The target was a cupin domain-containing protein from Fournierella.

Target sequence: MKILCKDQLEEIRPKMAGGEGECTVHHILPAECAYGSGRLFAVNTLQPGCSVGYHKHQGEYEVYYILEGVGHVTEDGVEYDLAAGDMMQCRDGSSHSIENRTDKPLRFLALIINVRDPE

Starting minibinder sequence: NLLHNPGLSPAEIFEEAVRRVRARAREVMTEEDAEKYVRHLRRALEQVLREARSDAEARRELRGVHRAYMLNMRPI

Computed backbone of the complex, before any changes:
């Protein structure tokens, strides 16, 4: 089964997780095609100054993989930058945020996957 | 929960899923994008109706699609 870019859903979420500005969410796997394994399979775009706010995962983990630009991450109170090719995993019970503090677009893959035994 | 009511027909589940997903999408997206989201949902629900081999299979699969689209929007 294939889904061409023109048939993929893209939508804008203002103030995602209480963040600044907007997050453009481009879904690469339709929600029904995950068969309950997870709830987000998307490429996200944050323009300069935009962010996904600080949030906690329970019963799931989230992976960020940077495609373009630099993301400033806070994970359980620890701050660091991720550039293209870098990744992070916010584990079950942990919290994180991501912000674009640069003057170029930030694009990253976001995957939210269920854990077998959630906390 | 309405979607676990065993008396609902596939058509009733279909329309209730659309109603609930639209309402939630309008809380987290622009109105235009919420309607795009609902169009993608409708296509998935219609595919279930085309492929299901029984009313029981249709009801189960429609509920699964509804759940998937709601979980995608669950607050972070």
């Amino acid at each position: 089964m294939k889904i061409l870019c023109k048939d993929q859903l893209e939508e804008i979420r203002p103030k995602m997780a209480g963040g600044e500005g907007e997050c453009t969410v481009h879904h690469i796997l339709p929600a029904e095609c995950a068969y309950g394994s997870g709830r987000l399979f998307a490429v996200n775009t944050l323009q300069p100054g935009c962010s996904v706010g600080y949030h906690k995962h329970q019963g799931e983990y989230e992976v960020y993989y940077i495609l373009e630009g630099v993301g400033h991450v806070t994970e359980d109170g620890v701050e660091y930058d991720l550039a293209a090719g870098d990744m992070m995993q916010c584990r079950d019970g942990s919290s994180h945020s991501i912000e674009n503090r640069t003057d170029k677009p930030l694009r990253f893959l976001a995957l939210i996957i269920n854990v077998r035994d959630p906390e | 929960n309405l979607l676990h009511n065993p008396g609902l027909s596939p058509a009733e589940i279909f329309e209730e899923a659309v109603r609930r997903v639209r309402a939630r999408a309008r809380e987290v997206m622009t109105e235009e994008d919420a309607e795009k989201y609902v169009r993608h949902l409708r296509r998935a629900l219609e595919q279930v109706l085309r492929e299901a081999r029984s009313d029981a299979e249709a009801r189960r699969e429609l509920r699964g699609v509804h759940r998937a689209y709601m979980l995608n929007m669950r607050p972070i």

All structures and binding effects described here were predicted by computation, and none was measured in a laboratory.

The first candidate, V65E, replaced a valine in the binder's third helix that rested against target Glu32. The predicted grip on the target loosened sharply. No reliable bound arrangement emerged, probably because the mutation removed a nonpolar contact and set one negative charge beside another. The starting design remained the current lead.

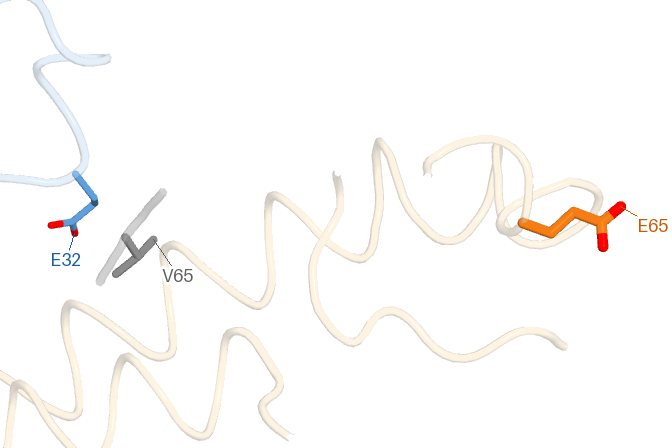
V65E is overlaid on the earlier design's pose near target Glu32, with the old side chain gray, the new one orange and target residues blue. Each close-up shows one of several predicted models, with close polar atoms joined by dashes; the text counts only contacts that most of the models share.

N72S+R74K changed two binder residues. Asn72, in helix 3, had hydrogen-bonded to target Arg13 and the backbone of target Arg39. Arg74, in the following loop, had formed a salt bridge with target Glu60 and lain against the like-charged Arg39, bonding to it through its own backbone. In the models, the pair seemed to help binding and became the current lead. Ser72 made a backbone hydrogen bond to target Arg13, while Lys74 kept the Arg39 contacts without the salt bridge. Reduced charge repulsion may have contributed, but neither mutation was tested alone.

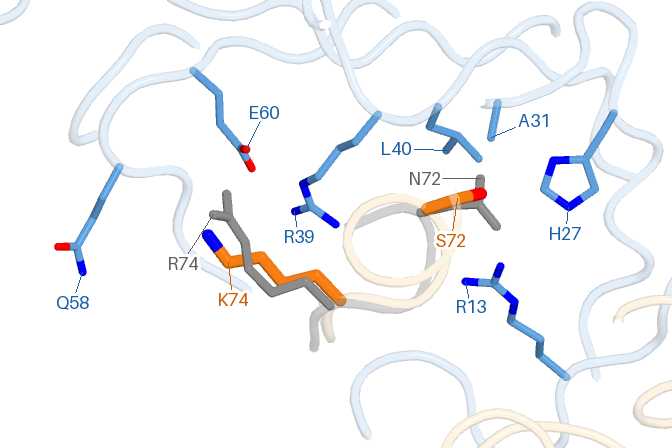
N72S+R74K is shown with target residues including Arg13, Arg39 and Glu60.

R59A shortened a helix 3 arginine that had no lasting contact with the target. The prediction placed it level with the current lead. Alanine made no steady contact either, suggesting that this position lay outside the interface, and Arg59 was kept.

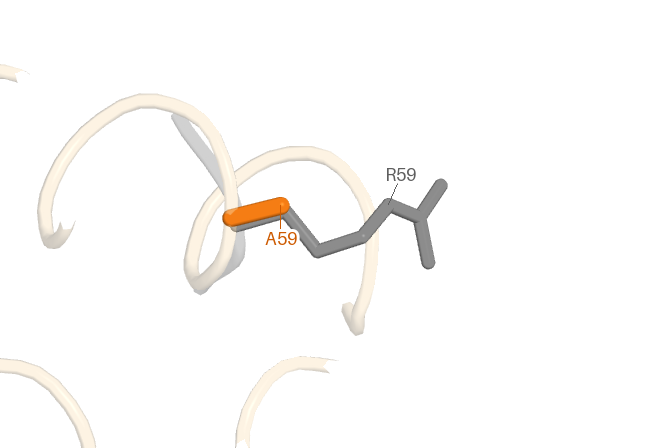
R59A is shown with no target residue near enough to draw.

V65S put a small polar side chain in place of the valine touching target Glu32. Predicted association was strongly disfavored relative to the current lead, and the complex could not be modelled with confidence. Since serine is uncharged, lost valine packing offered a common explanation for this result and that of V65E.

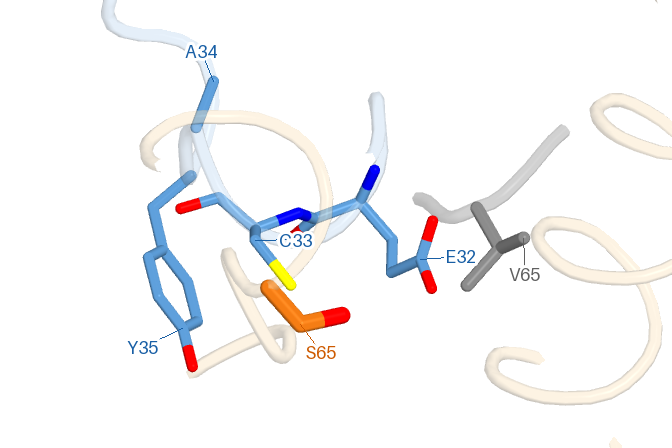
V65S is overlaid on the earlier pose beside target Glu32, Cys33, Ala34 and Tyr35.

Y69F removed the hydroxyl from a helix 3 tyrosine that contacted target Ala31 and Glu32 and hydrogen-bonded to the latter. The binder was predicted to be less able to bind. Phe69 kept only the Glu32 packing. Binder Ala68 gained contact with target Glu32, and binder Leu71 a backbone bond to target Arg39, but these apparently did not make up for the tyrosine's lost interactions.

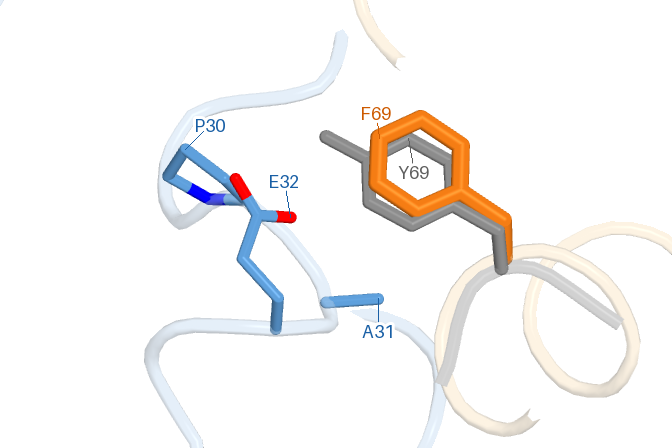
Y69F is shown with target Pro30, Ala31 and Glu32.

L71P altered a helix 3 leucine that only grazed target Arg39 in the current lead. The modelled grip weakened greatly, with no dependable placement on the target. Proline lacks the backbone hydrogen that helices use for bonding, so it may have distorted this part of the binder.

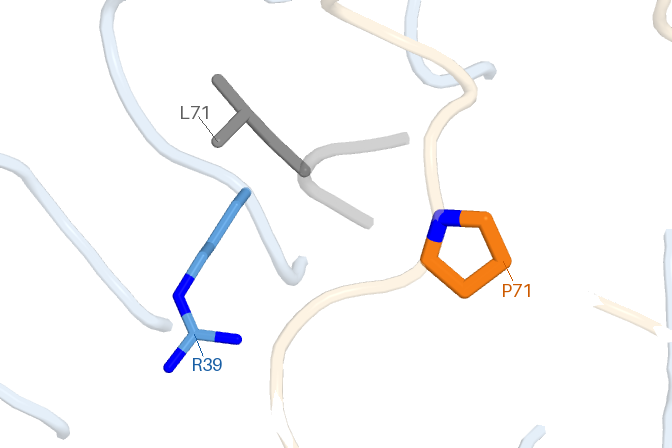
L71P is overlaid on the earlier pose near target Arg39.

Y69W swapped the tyrosine against target Ala31 and Glu32 for a larger ring. Computationally, this seemed to hurt binding. Trp69 still hydrogen-bonded to target Glu32 but packed against Leu9 and Ala31. Binder Lys36, Tyr37 and Ala68 gained contacts, while binder Ala44 lost touch with Glu32, suggesting that the extra bulk shifted the fit.

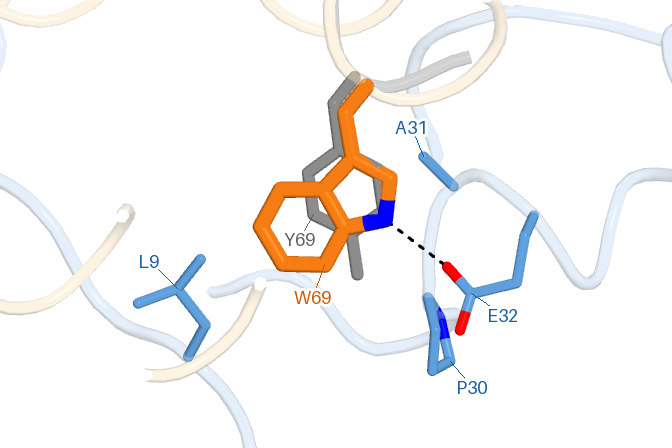
Y69W is shown with target Leu9, Pro30, Ala31 and Glu32.

L71F placed an aromatic ring where leucine had brushed target Arg39. Its predicted binding ranked below that of the current lead. Phe71 lay against target Gly38, Arg39 and Asn114, but binder Ser72 lost its backbone bond to target Arg13, which may have outweighed the added packing.

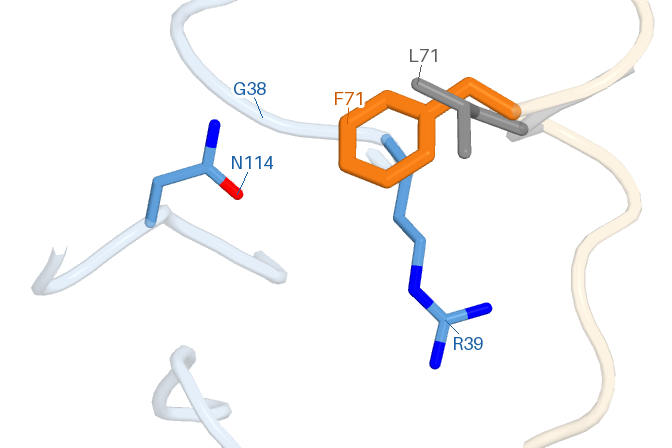
L71F is shown with target Gly38, Arg39 and Asn114.

A44L enlarged a helix 2 alanine that sat against target Glu32. Association was computed to be heavily disfavored relative to the current lead. No trustworthy binding geometry was found, plausibly because a space suited to a methyl group could not hold leucine.

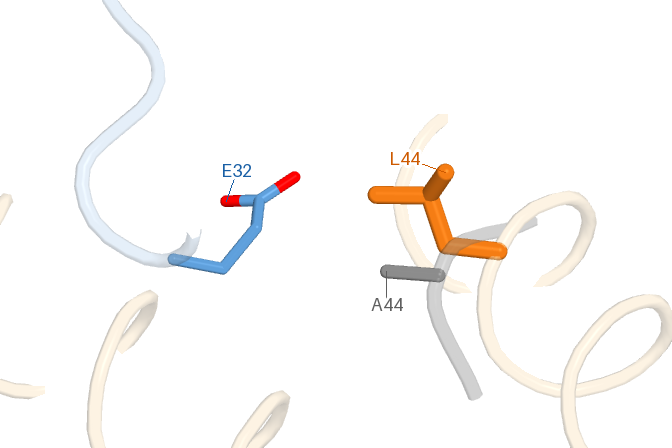
A44L is shown beside target Glu32.

A44R+S72Q changed that same alanine along with the serine whose backbone bonded to target Arg13. The pair was predicted to leave the binder less able to bind. Arg44 touched target Pro30 and formed a salt bridge with Glu32. Gln72 kept the backbone bond, hydrogen-bonded to target His27 and touched Ala31. However, binder Tyr69 lost both its bond and its packing with target Glu32, a likely cost that could not be assigned to either mutation alone.

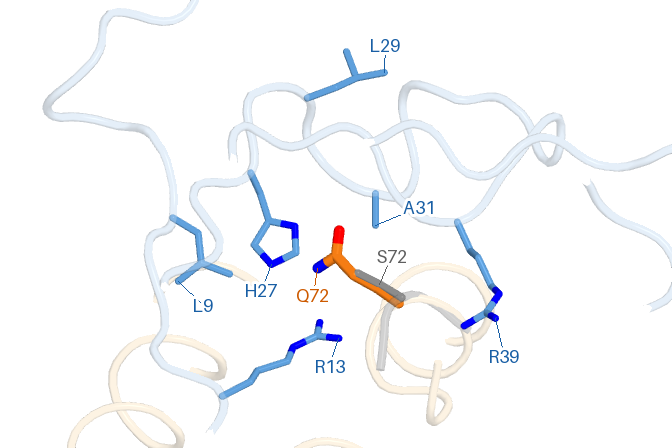
S72Q is shown with target residues including Arg13, His27 and Ala31.

Y69K put a flexible, positive side chain in place of the tyrosine on target Ala31 and Glu32. The predicted hold slackened drastically, leaving no well-defined complex. Together with the phenylalanine and tryptophan results, this suggested that the site needed tyrosine's shape and hydroxyl more than an opposite charge.

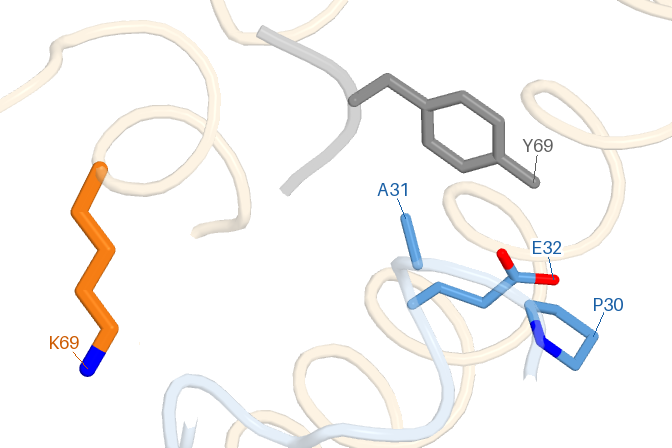
Y69K is overlaid on the earlier pose near target Pro30, Ala31 and Glu32.

D33S replaced a helix 2 aspartate that touched target Glu11 and hydrogen-bonded to the backbone of target Ile12. The mutation appeared to aid modelled binding and was carried into the current lead. Ser33 kept both contacts, while binder Thr30 settled against target Ile12 and Pro14 and made a backbone-to-backbone bond with Ile12. A smaller, neutral residue beside the acidic Glu11 probably let this loop approach more closely.

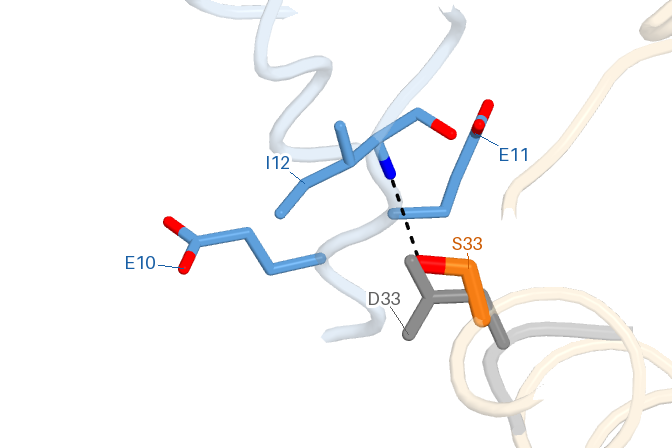
D33S is shown with target Glu10, Glu11 and Ile12.

T30F+Y69R changed that loop threonine, on target Ile12 and Pro14, and the tyrosine on target Ala31 and Glu32. The prediction put the candidate far below the current lead, without a reliable docking position. Losing Tyr69 had been unfavorable in every earlier case, though a bulky Phe30 might also have interfered.

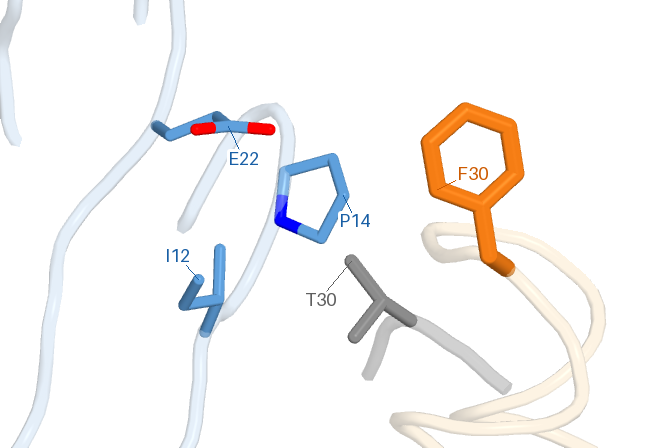
T30F is overlaid on the earlier pose near target Ile12, Pro14 and Glu22.

I76L altered the binder's terminal residue, which then lay against target His55 and His57. Predicted association was on par with the current lead. Leu76 touched target Met16, Ala17 and His55, apparently trading one set of contacts for a comparable one, and Ile76 was retained.

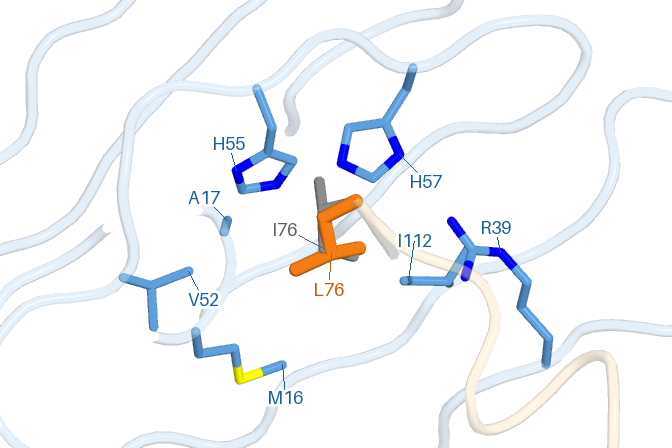
I76L is shown with target residues including Met16, Ala17, His55 and His57.

S33D+A68M restored aspartate beside target Glu11 and Ile12 and enlarged a helix 3 alanine resting on target Ala31. The binder was expected to be far less able to bind, and its position on the target became uncertain. An earlier lead had docked with Asp33 and differed from this candidate only at position 68, so crowding by methionine was the likely cause of the lost fit.

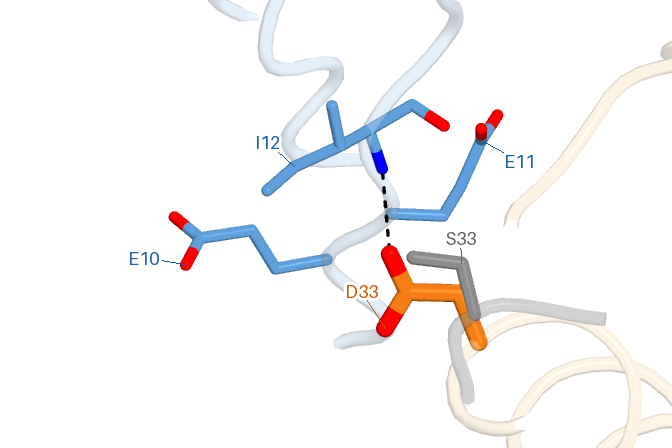
S33D is shown with target Glu10, Glu11 and Ile12.

S33L+A44N replaced the serine bonded to the backbone of target Ile12 and the alanine against target Glu32. The computed grip loosened severely, and no convincing complex formed. Leucine's side chain cannot hydrogen-bond, and both mutations added bulk at seemingly tight sites, so either could have been responsible.

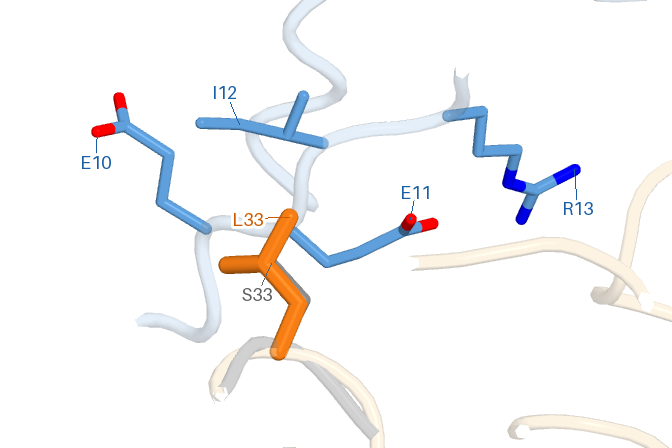
S33L is overlaid on the earlier pose near target Glu10, Glu11, Ile12 and Arg13.

K74L removed the charge from the loop residue that lay along target Arg39 and bonded to it through the backbone. This seemed to improve predicted binding, and the candidate became the current lead. Leu74 kept those contacts and added a backbone bond to target Arg13. Binder Pro75 gained a backbone bond to target Arg39 and packing against Ala17 and His55, while binder Ile76 left His55. Leucine probably suited the site because it could cover the arginine's hydrocarbon stem without repelling its charge.

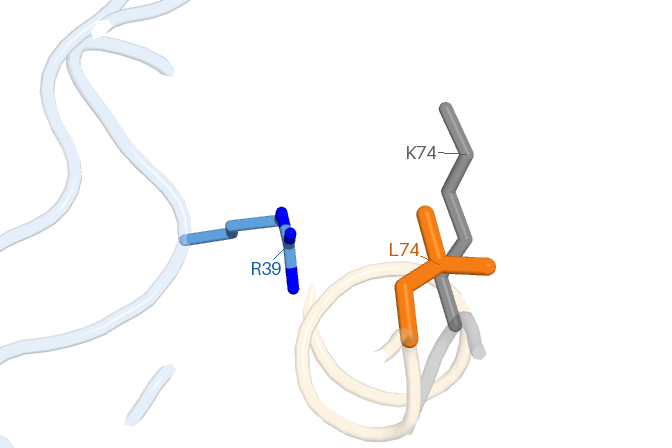
K74L is shown beside target Arg39.

S72Y placed a large ring at the serine whose backbone bonded to target Arg13. Modelling ranked it below the current lead. Tyr72 kept the bond and reached target Pro30, Ala31, Arg39 and Leu40, but binder Val65 lost contact with target Glu32. The ring may have nudged helix 3 away from a more valuable interaction.

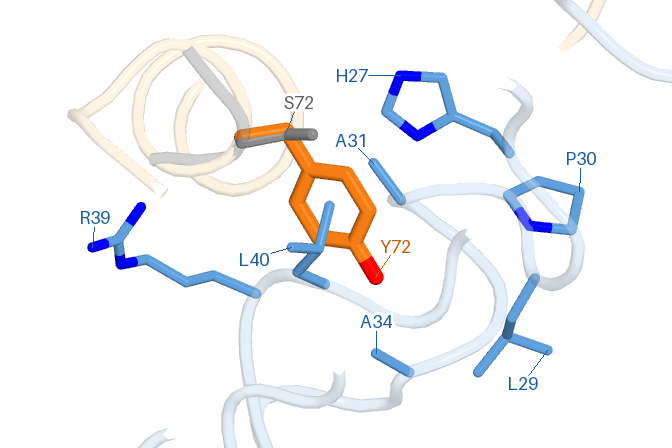
S72Y is shown with target residues including Pro30, Ala31, Arg39 and Leu40.

K36N+Y37E changed two helix 2 residues, a lysine hydrogen-bonded to the backbone of target Glu10 and a tyrosine lying against target Leu9. Predicted association was much less favorable than for the current lead. Asn36 only skimmed target Leu9 and Glu10, Glu37 sat near the like-charged target Glu11, and binder Tyr69 lost contact with target Ala31. Lost interactions and repulsion could both have contributed.

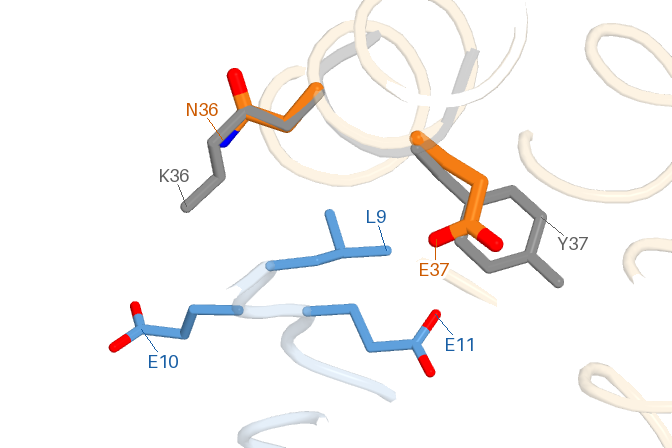
K36N+Y37E is shown with target Leu9, Glu10 and Glu11.

The best design overall carried D33S+N72S+R74L relative to the start and was predicted to bind far better, with a confidently modelled interface.

Final sequence: NLLHNPGLSPAEIFEEAVRRVRARAREVMTEESAEKYVRHLRRALEQVLREARSDAEARRELRGVHRAYMLSMLPI

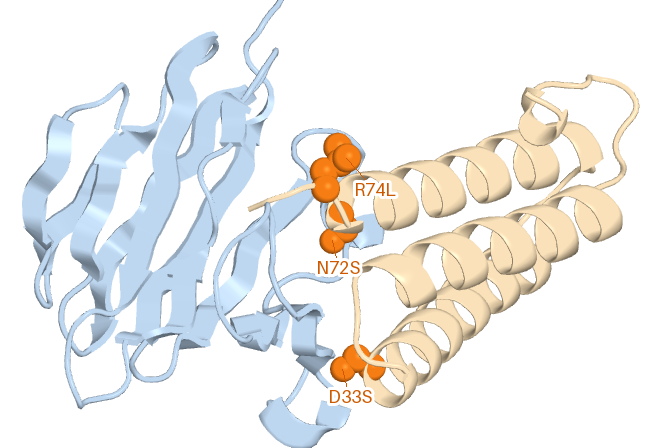
The whole final complex is shown with the target pale blue, the binder pale orange and the side chains that differ from the start as orange spheres.

The predictions favored a binder that fitted three areas of the target. Around target Ala31 and Glu32, they preferred compact nonpolar side chains at binder Ala44, Val65 and Ala68, with Tyr69 supplying both a ring and a hydrogen bond. Along target Leu9 to Pro14, they preferred a small, neutral hydrogen-bonding residue at binder position 33, accompanied by bonds from Thr30 and Lys36 to the target backbone and packing from Met29, Tyr37 and His40.

Near target Arg13 and Arg39, the favored binder had leucines at 71 and 74, a small Ser72, and backbone hydrogen bonds from Ser72, Leu74 and Pro75. Binder Ile76 finished against target Met16, Val25, Leu40 and Ile112, although leucine had served equally well in an earlier lead.

The models argued against placing like charges near target Glu11, Glu32 or Arg39, putting proline at binder position 71, replacing Tyr69, or adding bulk at positions 44, 68, 71 and 72. Extra contacts from larger side chains did not improve predicted binding when they displaced existing ones with target Glu32 or Arg13.